# Side-chain swaps in a minibinder against an N-acetyltransferase domain-containing protein

The target is an N-acetyltransferase domain-containing protein from Gammaproteobacteria.

Target sequence: MISPSGFLNASKRFEQLRSIAREVTSENLSEIYHDYASIRLAGIDSEALRCSETWLDHECSRPRAEWSWSEAAKIYRQRHPKRFELSIWYDDKLCGLSYGRPSYASTRMRIELIEGAPRAGNPLGPRRVVPITIMNATAYAGILGAKELRIMRPARALIGYYESLDFTYVESTGAEHFPDYLFKVLR

Starting minibinder sequence: MDESEEVMQTLSDNPGVLEYVLDELKKMEGIVVSADAVIAGDPEAQRKLMSFLNKNRLKFDDHI

Modelled complex:
Amino acid sequence: MISPSGFLNASKRFEQLRSIAREVTSENLSEIYHDYASIRLAGIDSEALRCSETWLDHECSRPRAEWSWSEAAKIYRQRHPKRFELSIWYDDKLCGLSYGRPSYASTRMRIELIEGAPRAGNPLGPRRVVPITIMNATAYAGILGAKELRIMRPARALIGYYESLDFTYVESTGAEHFPDYLFKVLR
Amino acid sequence: MDESEEVMQTLSDNPGVLEYVLDELKKMEGIVVSADAVIAGDPEAQRKLMSFLNKNRLKFDDHI
């Protein structure tokens, strides 16, 4: 039933699918942004993790200091071979990071962690980091056959912004394991 | 970690979801599995639960 080699093969396959989704997204960026050639999409490697450490000293970068991107990477790499995973770069500057995963039957793609670099050092700013993340998550969700994109536990300040991008907000239904989220149906 | 371990960790971290799934297992198949046995790692309890979940992926898609 359990096979280490079967897990390794699946992990390779999903990284290939993530790379394809990033390629599709990069092609779409050339139709939207004049400076698209400066924008690079990649996985979250040790360089991205190192760059993210400078975000910890910004007072507004992370609401809680009890987690880091390095700890998130350990969890997602160990537990979630089908994960959504993205780093966004402008030239040599890290602008954004995100992780997600599909639901149990893969009908939904959930973005669970998303952070933009602090505004002062972020050539893209939140107004481009979020749409690029959504575009890449949408492309990857489509490859996996998902019909819905979700943004889990969205920052309160960004709910209106996401709604302007055609997301719908759903309030928590009570217990902490039923969090609030935004969703968008994918066609 | 394989999918089975991922699912068990999720259920252990979310007792309300585990309770719901075990109640559905009882309702749909007449099989009673203890939440405590699942959390404790009892192999038979976990096998019964995973077999049920794998047969019902769509039903539990929003929960897991």

All structures and effects described here come from comparing computed models of the complex, and none has been measured.

## Trial 1

With leucine in place of binder Val7 and asparagine in place of Asp62, predicted binding is weaker. Val7 rests against target Tyr104, while Asp62 forms salt bridges with target Arg108 and Arg150. The variant cannot be placed reliably on the target. Losing a negative charge beside the arginines is a plausible cause, but the leucine may also contribute. The parent sequence is kept.

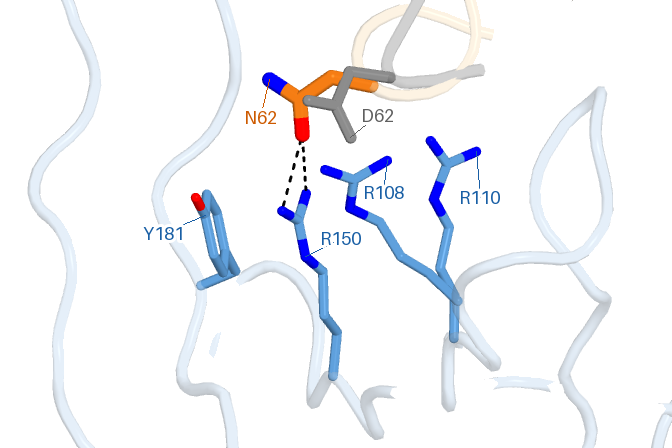
Asparagine in place of Asp62 near target Arg108, Arg110, Arg150 and Tyr181, with the old side chain gray, the new one orange and target residues blue. In every panel, a dashed line is a polar contact in that particular model; only those that persist from model to model count as bonds in the text.

## Trial 2

Lysine in place of binder Glu5, phenylalanine in place of Gln9 and isoleucine in place of Thr10 are together predicted to diminish binding greatly. Of these first-helix residues, only Gln9 has a steady partner, target Arg79. The variant's position is uncertain, so its contacts cannot single out a cause. None of the swaps is kept.

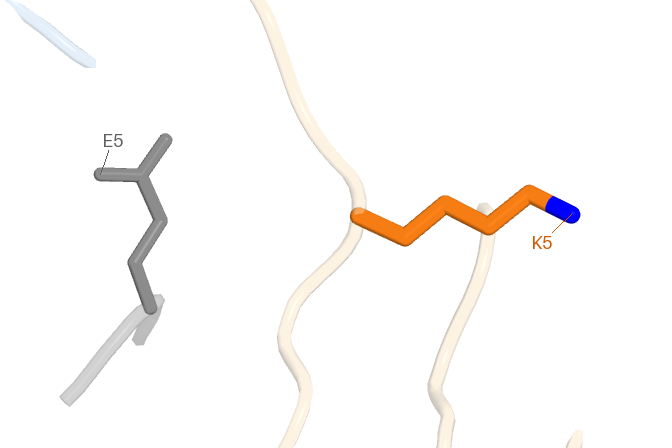
Lysine in place of Glu5, overlaid on the parent's pose, with no target residue close enough to draw.

## Trial 3

The binder receives isoleucine in place of Thr10, glutamate in place of Asp36 and lysine in place of Arg57, and predicted affinity is higher. Ile10 grazes target Arg101, where threonine had no steady contact. Lys57 still lies against target Tyr104 but lacks the arginine's hydrogen bond to that residue's backbone. Position 36 has no steady partner before or after.

Added nonpolar contact at position 10 may help, though these small changes do not clearly explain the gain. All three swaps enter the parent sequence.

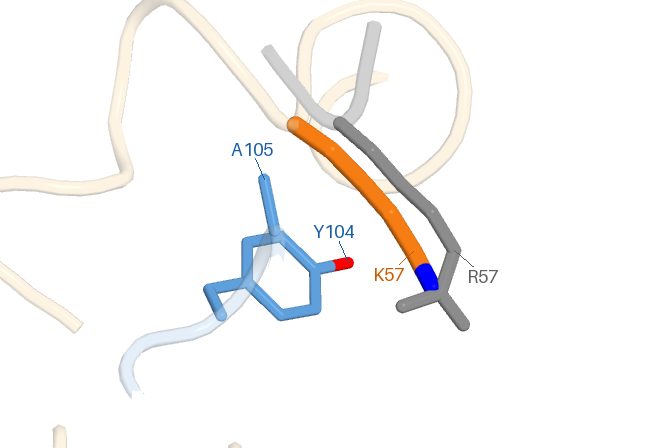
Lysine in place of Arg57 beside target Tyr104 and Ala105.

## Trial 4

Alanine in place of binder Val17, with phenylalanine in place of Leu53, is predicted to destabilize the complex severely. Val17 only brushes target His177, whereas Leu53, in the fourth helix, sits against target Tyr104. No dependable arrangement emerges for the variant. A rigid ring might crowd the tyrosine, or the smaller alanine might loosen the binder's own fold. The parent sequence stands.

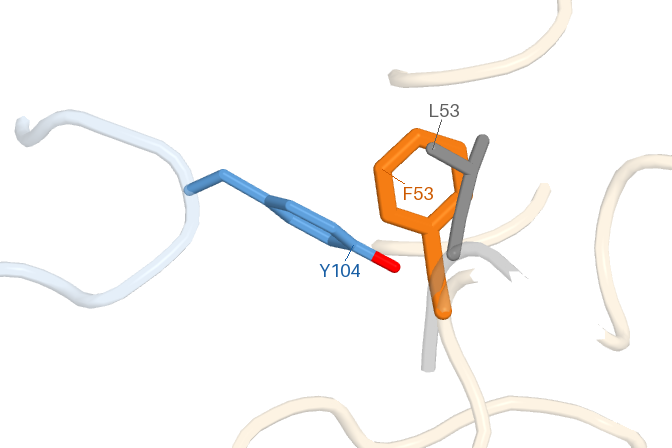
Phenylalanine in place of Leu53, overlaid on the parent's pose beside target Tyr104.

## Trial 5

With methionine in place of binder Lys57, tryptophan in place of Asp61 and tyrosine in place of His63, predicted binding is much weaker. In the parent, Lys57 meets target Tyr104 and His63 meets target Phe178. Asp61 hydrogen-bonds to target Ser103, Thr107 and the backbone of Tyr104 and Ala105, and forms a salt bridge with Arg108.

The variant has no trustworthy placement. A bulky indole seems unlikely to replace the carboxylate in this polar loop, although the other swaps may share the blame. All are discarded.

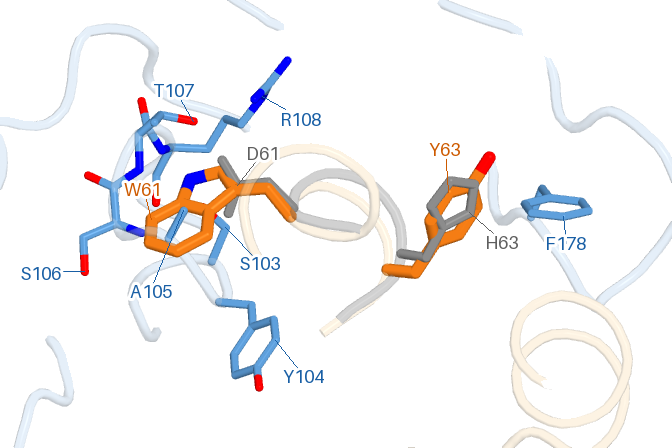
Tryptophan in place of Asp61 and tyrosine in place of His63, overlaid on the parent's pose near target Ser103 to Arg108 and Phe178.

## Trial 6

Isoleucine in place of binder Glu3 and tyrosine in place of Glu6 are jointly predicted to be damaging. Tyr6 lies against target Arg79 and His80, but the glutamate's hydrogen bond to His80 is gone. Position 3 trades a glancing contact with target Tyr104 for one with Arg79, and binder Val7 loses its contact with Tyr104. The first helix may have shifted, with the ring failing to repay what is lost. The parent sequence is retained.

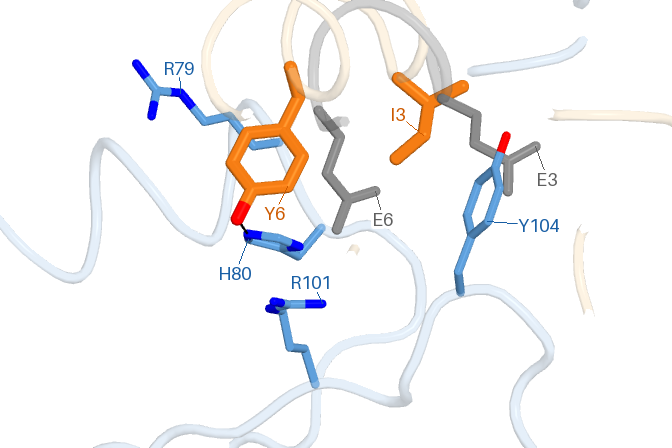
Tyrosine in place of Glu6 and isoleucine in place of Glu3, with target Arg79, His80, Arg101 and Tyr104.

## Trial 7

This trial puts glycine in place of binder Asp2, valine in place of Leu53 and leucine in place of Ile64, and predicted affinity is far lower. Asp2 has no steady partner, but Leu53 and Ile64 both touch target Tyr104, and the Ile64 backbone hydrogen-bonds to target Arg101 and Arg110. How the variant would sit is unresolved. Reshaping both aliphatic side chains may spoil the fit around the tyrosine, and the swaps are dropped.

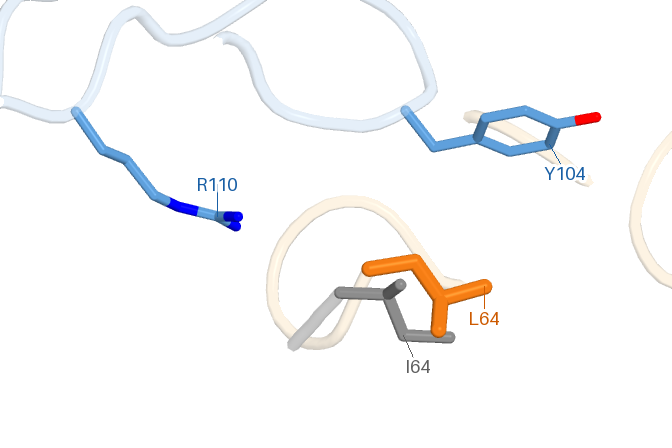
Leucine in place of Ile64 near target Tyr104 and Arg110.

## Trial 8

Lysine in place of binder Leu58 is predicted to be tolerated, with binding about unchanged. The leucine skims target Ala105 and Thr107, and the lysine skims only Ala105. This position appears peripheral enough to accept a charge. With no gain, the parent sequence keeps leucine.

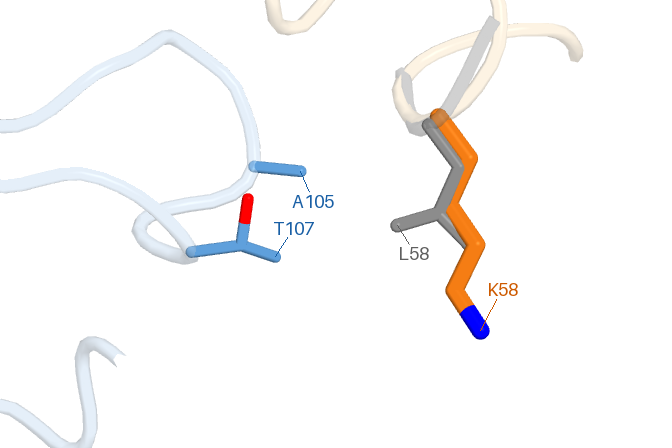
Lysine in place of Leu58 near target Ala105 and Thr107.

## Trial 9

Tyrosine in place of binder Glu6, now paired with proline in place of Asp61, is predicted to diminish binding sharply. The swaps remove the side chains that hydrogen-bond to target His80 and to the target loop from Ser103 to Thr107. Proline also lacks a backbone NH and may distort the fourth helix. The variant finds no reliable position, the two effects cannot be separated, and neither swap is kept.

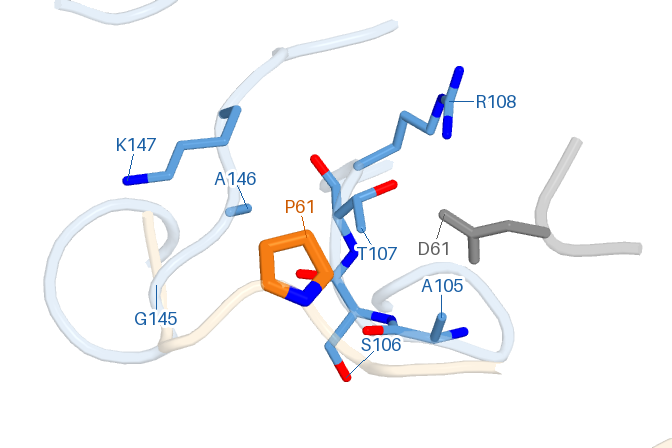
Proline in place of Asp61, overlaid on the parent's pose near target Ala105 to Arg108 and Gly145 to Lys147.

## Trial 10

With phenylalanine in place of binder Gln9 as the only swap, predicted binding is much stronger. Glutamine touches just target Arg79, while the ring also reaches Ile75 and His80. At the other end of the binder, Asp61 gains a backbone-to-backbone hydrogen bond with target Tyr104 but loses its salt bridge with Arg108, and Asp62 comes against target Phe178.

The broad aromatic face probably covers this patch better, and arginine and histidine are both good partners for a ring. Phe9 joins the parent sequence. The heavy predicted loss in trial 2 therefore seems to reflect its context rather than phenylalanine itself.

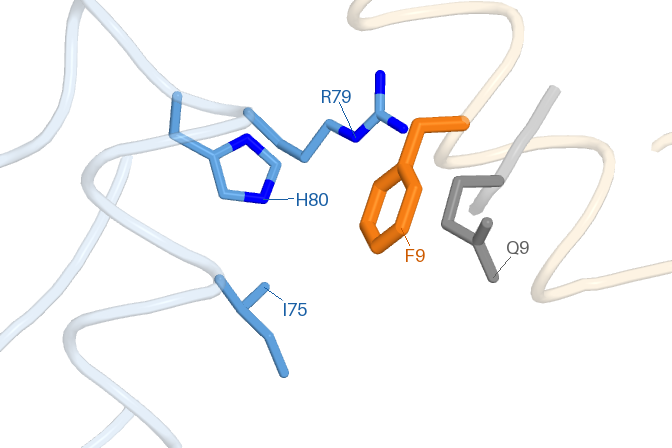
Phenylalanine in place of Gln9 with target Ile75, Arg79 and His80.

## Trial 11

Lysine in place of binder Glu5, with leucine in place of Ile39, is predicted to boost binding. Neither position has steady contact with the target before or after. Elsewhere, binder Asp13 gains a salt bridge with target Arg79, and Phe9 loses touch with target Ile75. Any benefit is presumably indirect, perhaps a slight repositioning of the first helix.

Both swaps are carried forward. The parent sequence now contains every swap from trial 2, which shows how much a prediction can depend on the remaining residues.

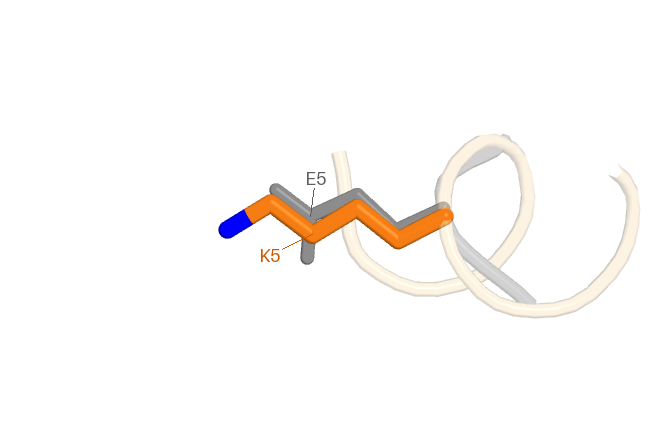
Lysine in place of Glu5, with no target residue near enough to draw.

## Trial 12

When the binder takes isoleucine in place of Phe9 and lysine in place of Leu53, predicted affinity is much lower. The ring against target Arg79 is removed, and a charge replaces the leucine beside target Tyr104. Either change could weaken the packing, but the variant's placement is too uncertain to tell. The parent sequence is unchanged.

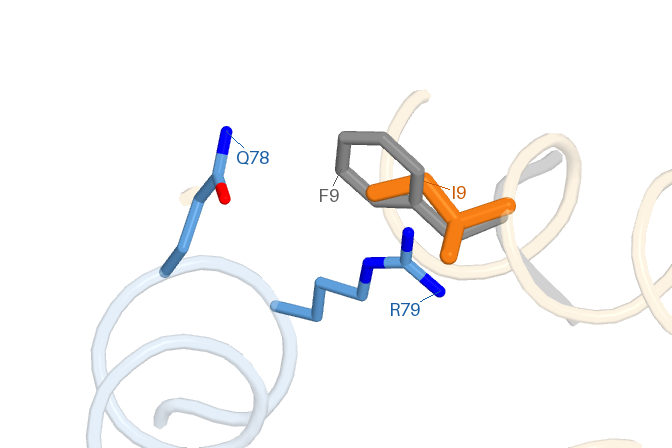
Isoleucine in place of Phe9, overlaid on the parent's pose near target Gln78 and Arg79.

## Trial 13

Threonine in place of both binder Glu6 and Leu53 is predicted to destabilize the complex markedly. Threonine may be too short to reach target His80 as the glutamate does, or to cover target Tyr104 as the leucine does. It also favors helices less than either residue. No well-defined complex is obtained, and both swaps are set aside.

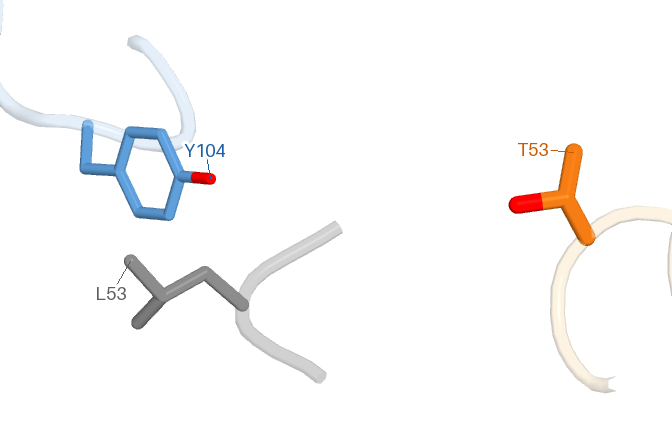
Threonine in place of Leu53, overlaid on the parent's pose beside target Tyr104.

## Trial 14

Serine in place of binder Asp61, on its own, is predicted to be highly damaging. Serine preserves the hydrogen bonds to target Ser103, Thr107 and the Ala105 backbone, along with the backbone bond to Arg110. It loses the hydrogen bonds to the Tyr104 backbone and the packing against Thr107. A short, neutral hydroxyl apparently cannot satisfy this loop as fully as a carboxylate does. Asp61 stays.

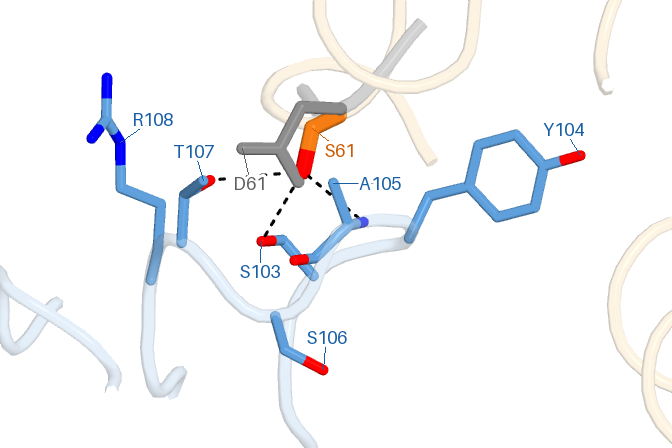
Serine in place of Asp61 beside target Ser103 to Arg108.

## Trial 15

With leucine in place of binder Asp61, predicted binding is far weaker. Leucine branches like aspartate, but its side chain cannot hydrogen-bond to the target loop from Ser103 to Thr107, and the variant cannot be positioned with confidence. Together with the serine result, this suggests that neither shape nor polarity alone is enough here. The parent sequence keeps aspartate.

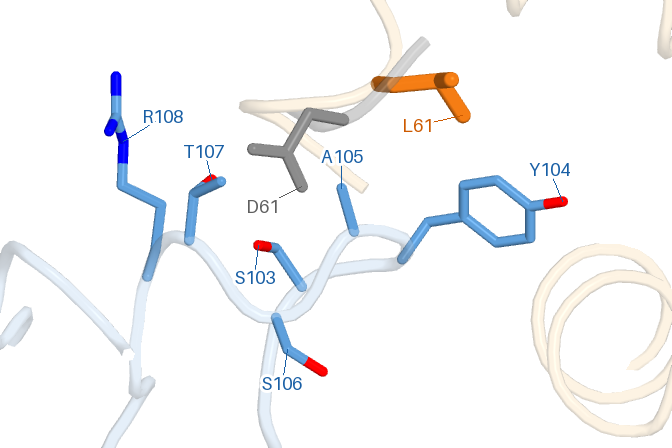
Leucine in place of Asp61 beside target Ser103 to Arg108.

## The resulting design

The best design comes from trial 11 and differs from the start by Lys5, Phe9, Ile10, Glu36, Leu39 and Lys57. Its predicted binding is far stronger than that of the starting sequence, and its interface is modelled with confidence.

Final sequence: MDESKEVMFILSDNPGVLEYVLDELKKMEGIVVSAEAVLAGDPEAQRKLMSFLNKNKLKFDDHI

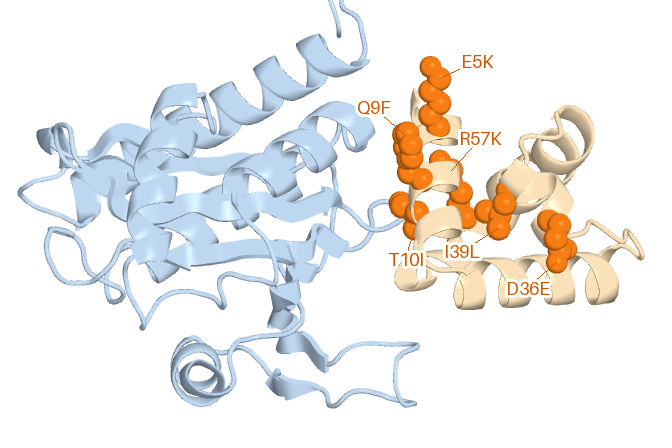
The whole final complex, with the target pale blue, the binder pale orange and the side chains that differ from the start as orange spheres.

## What the target wants from a binder

The predictions favor aspartate at binder position 61, hydrogen-bonded into the target loop from Ser103 to Thr107. Serine and leucine each cause a large predicted loss alone, as do the variants containing tryptophan or proline. Next to it, they favor keeping Asp62 for target Arg108 and Arg150, His63 against target Phe178, and Ile64, whose backbone meets target Arg101 and Arg110, although these were never changed singly.

Around target Tyr104, the preferred design offers nonpolar surface from Val7, Leu53, Ile64 and the stem of Lys57, with a hydrogen bond from Asn54. Every variant that replaces Leu53 has much weaker predicted binding, though each also carries other swaps.

In the first helix, the predictions favor an aromatic ring at position 9 against target Arg79, the clearest single gain. It is flanked by Glu6 bonding to target His80, Ile10 against His80 and Arg101, and Asp13 pairing with Arg79. Peripheral position 58 accepts either leucine or lysine. The changes to avoid, on these predictions, are removing the carboxylates at positions 6, 61 and 62 and reshaping the aliphatic side chains around target Tyr104.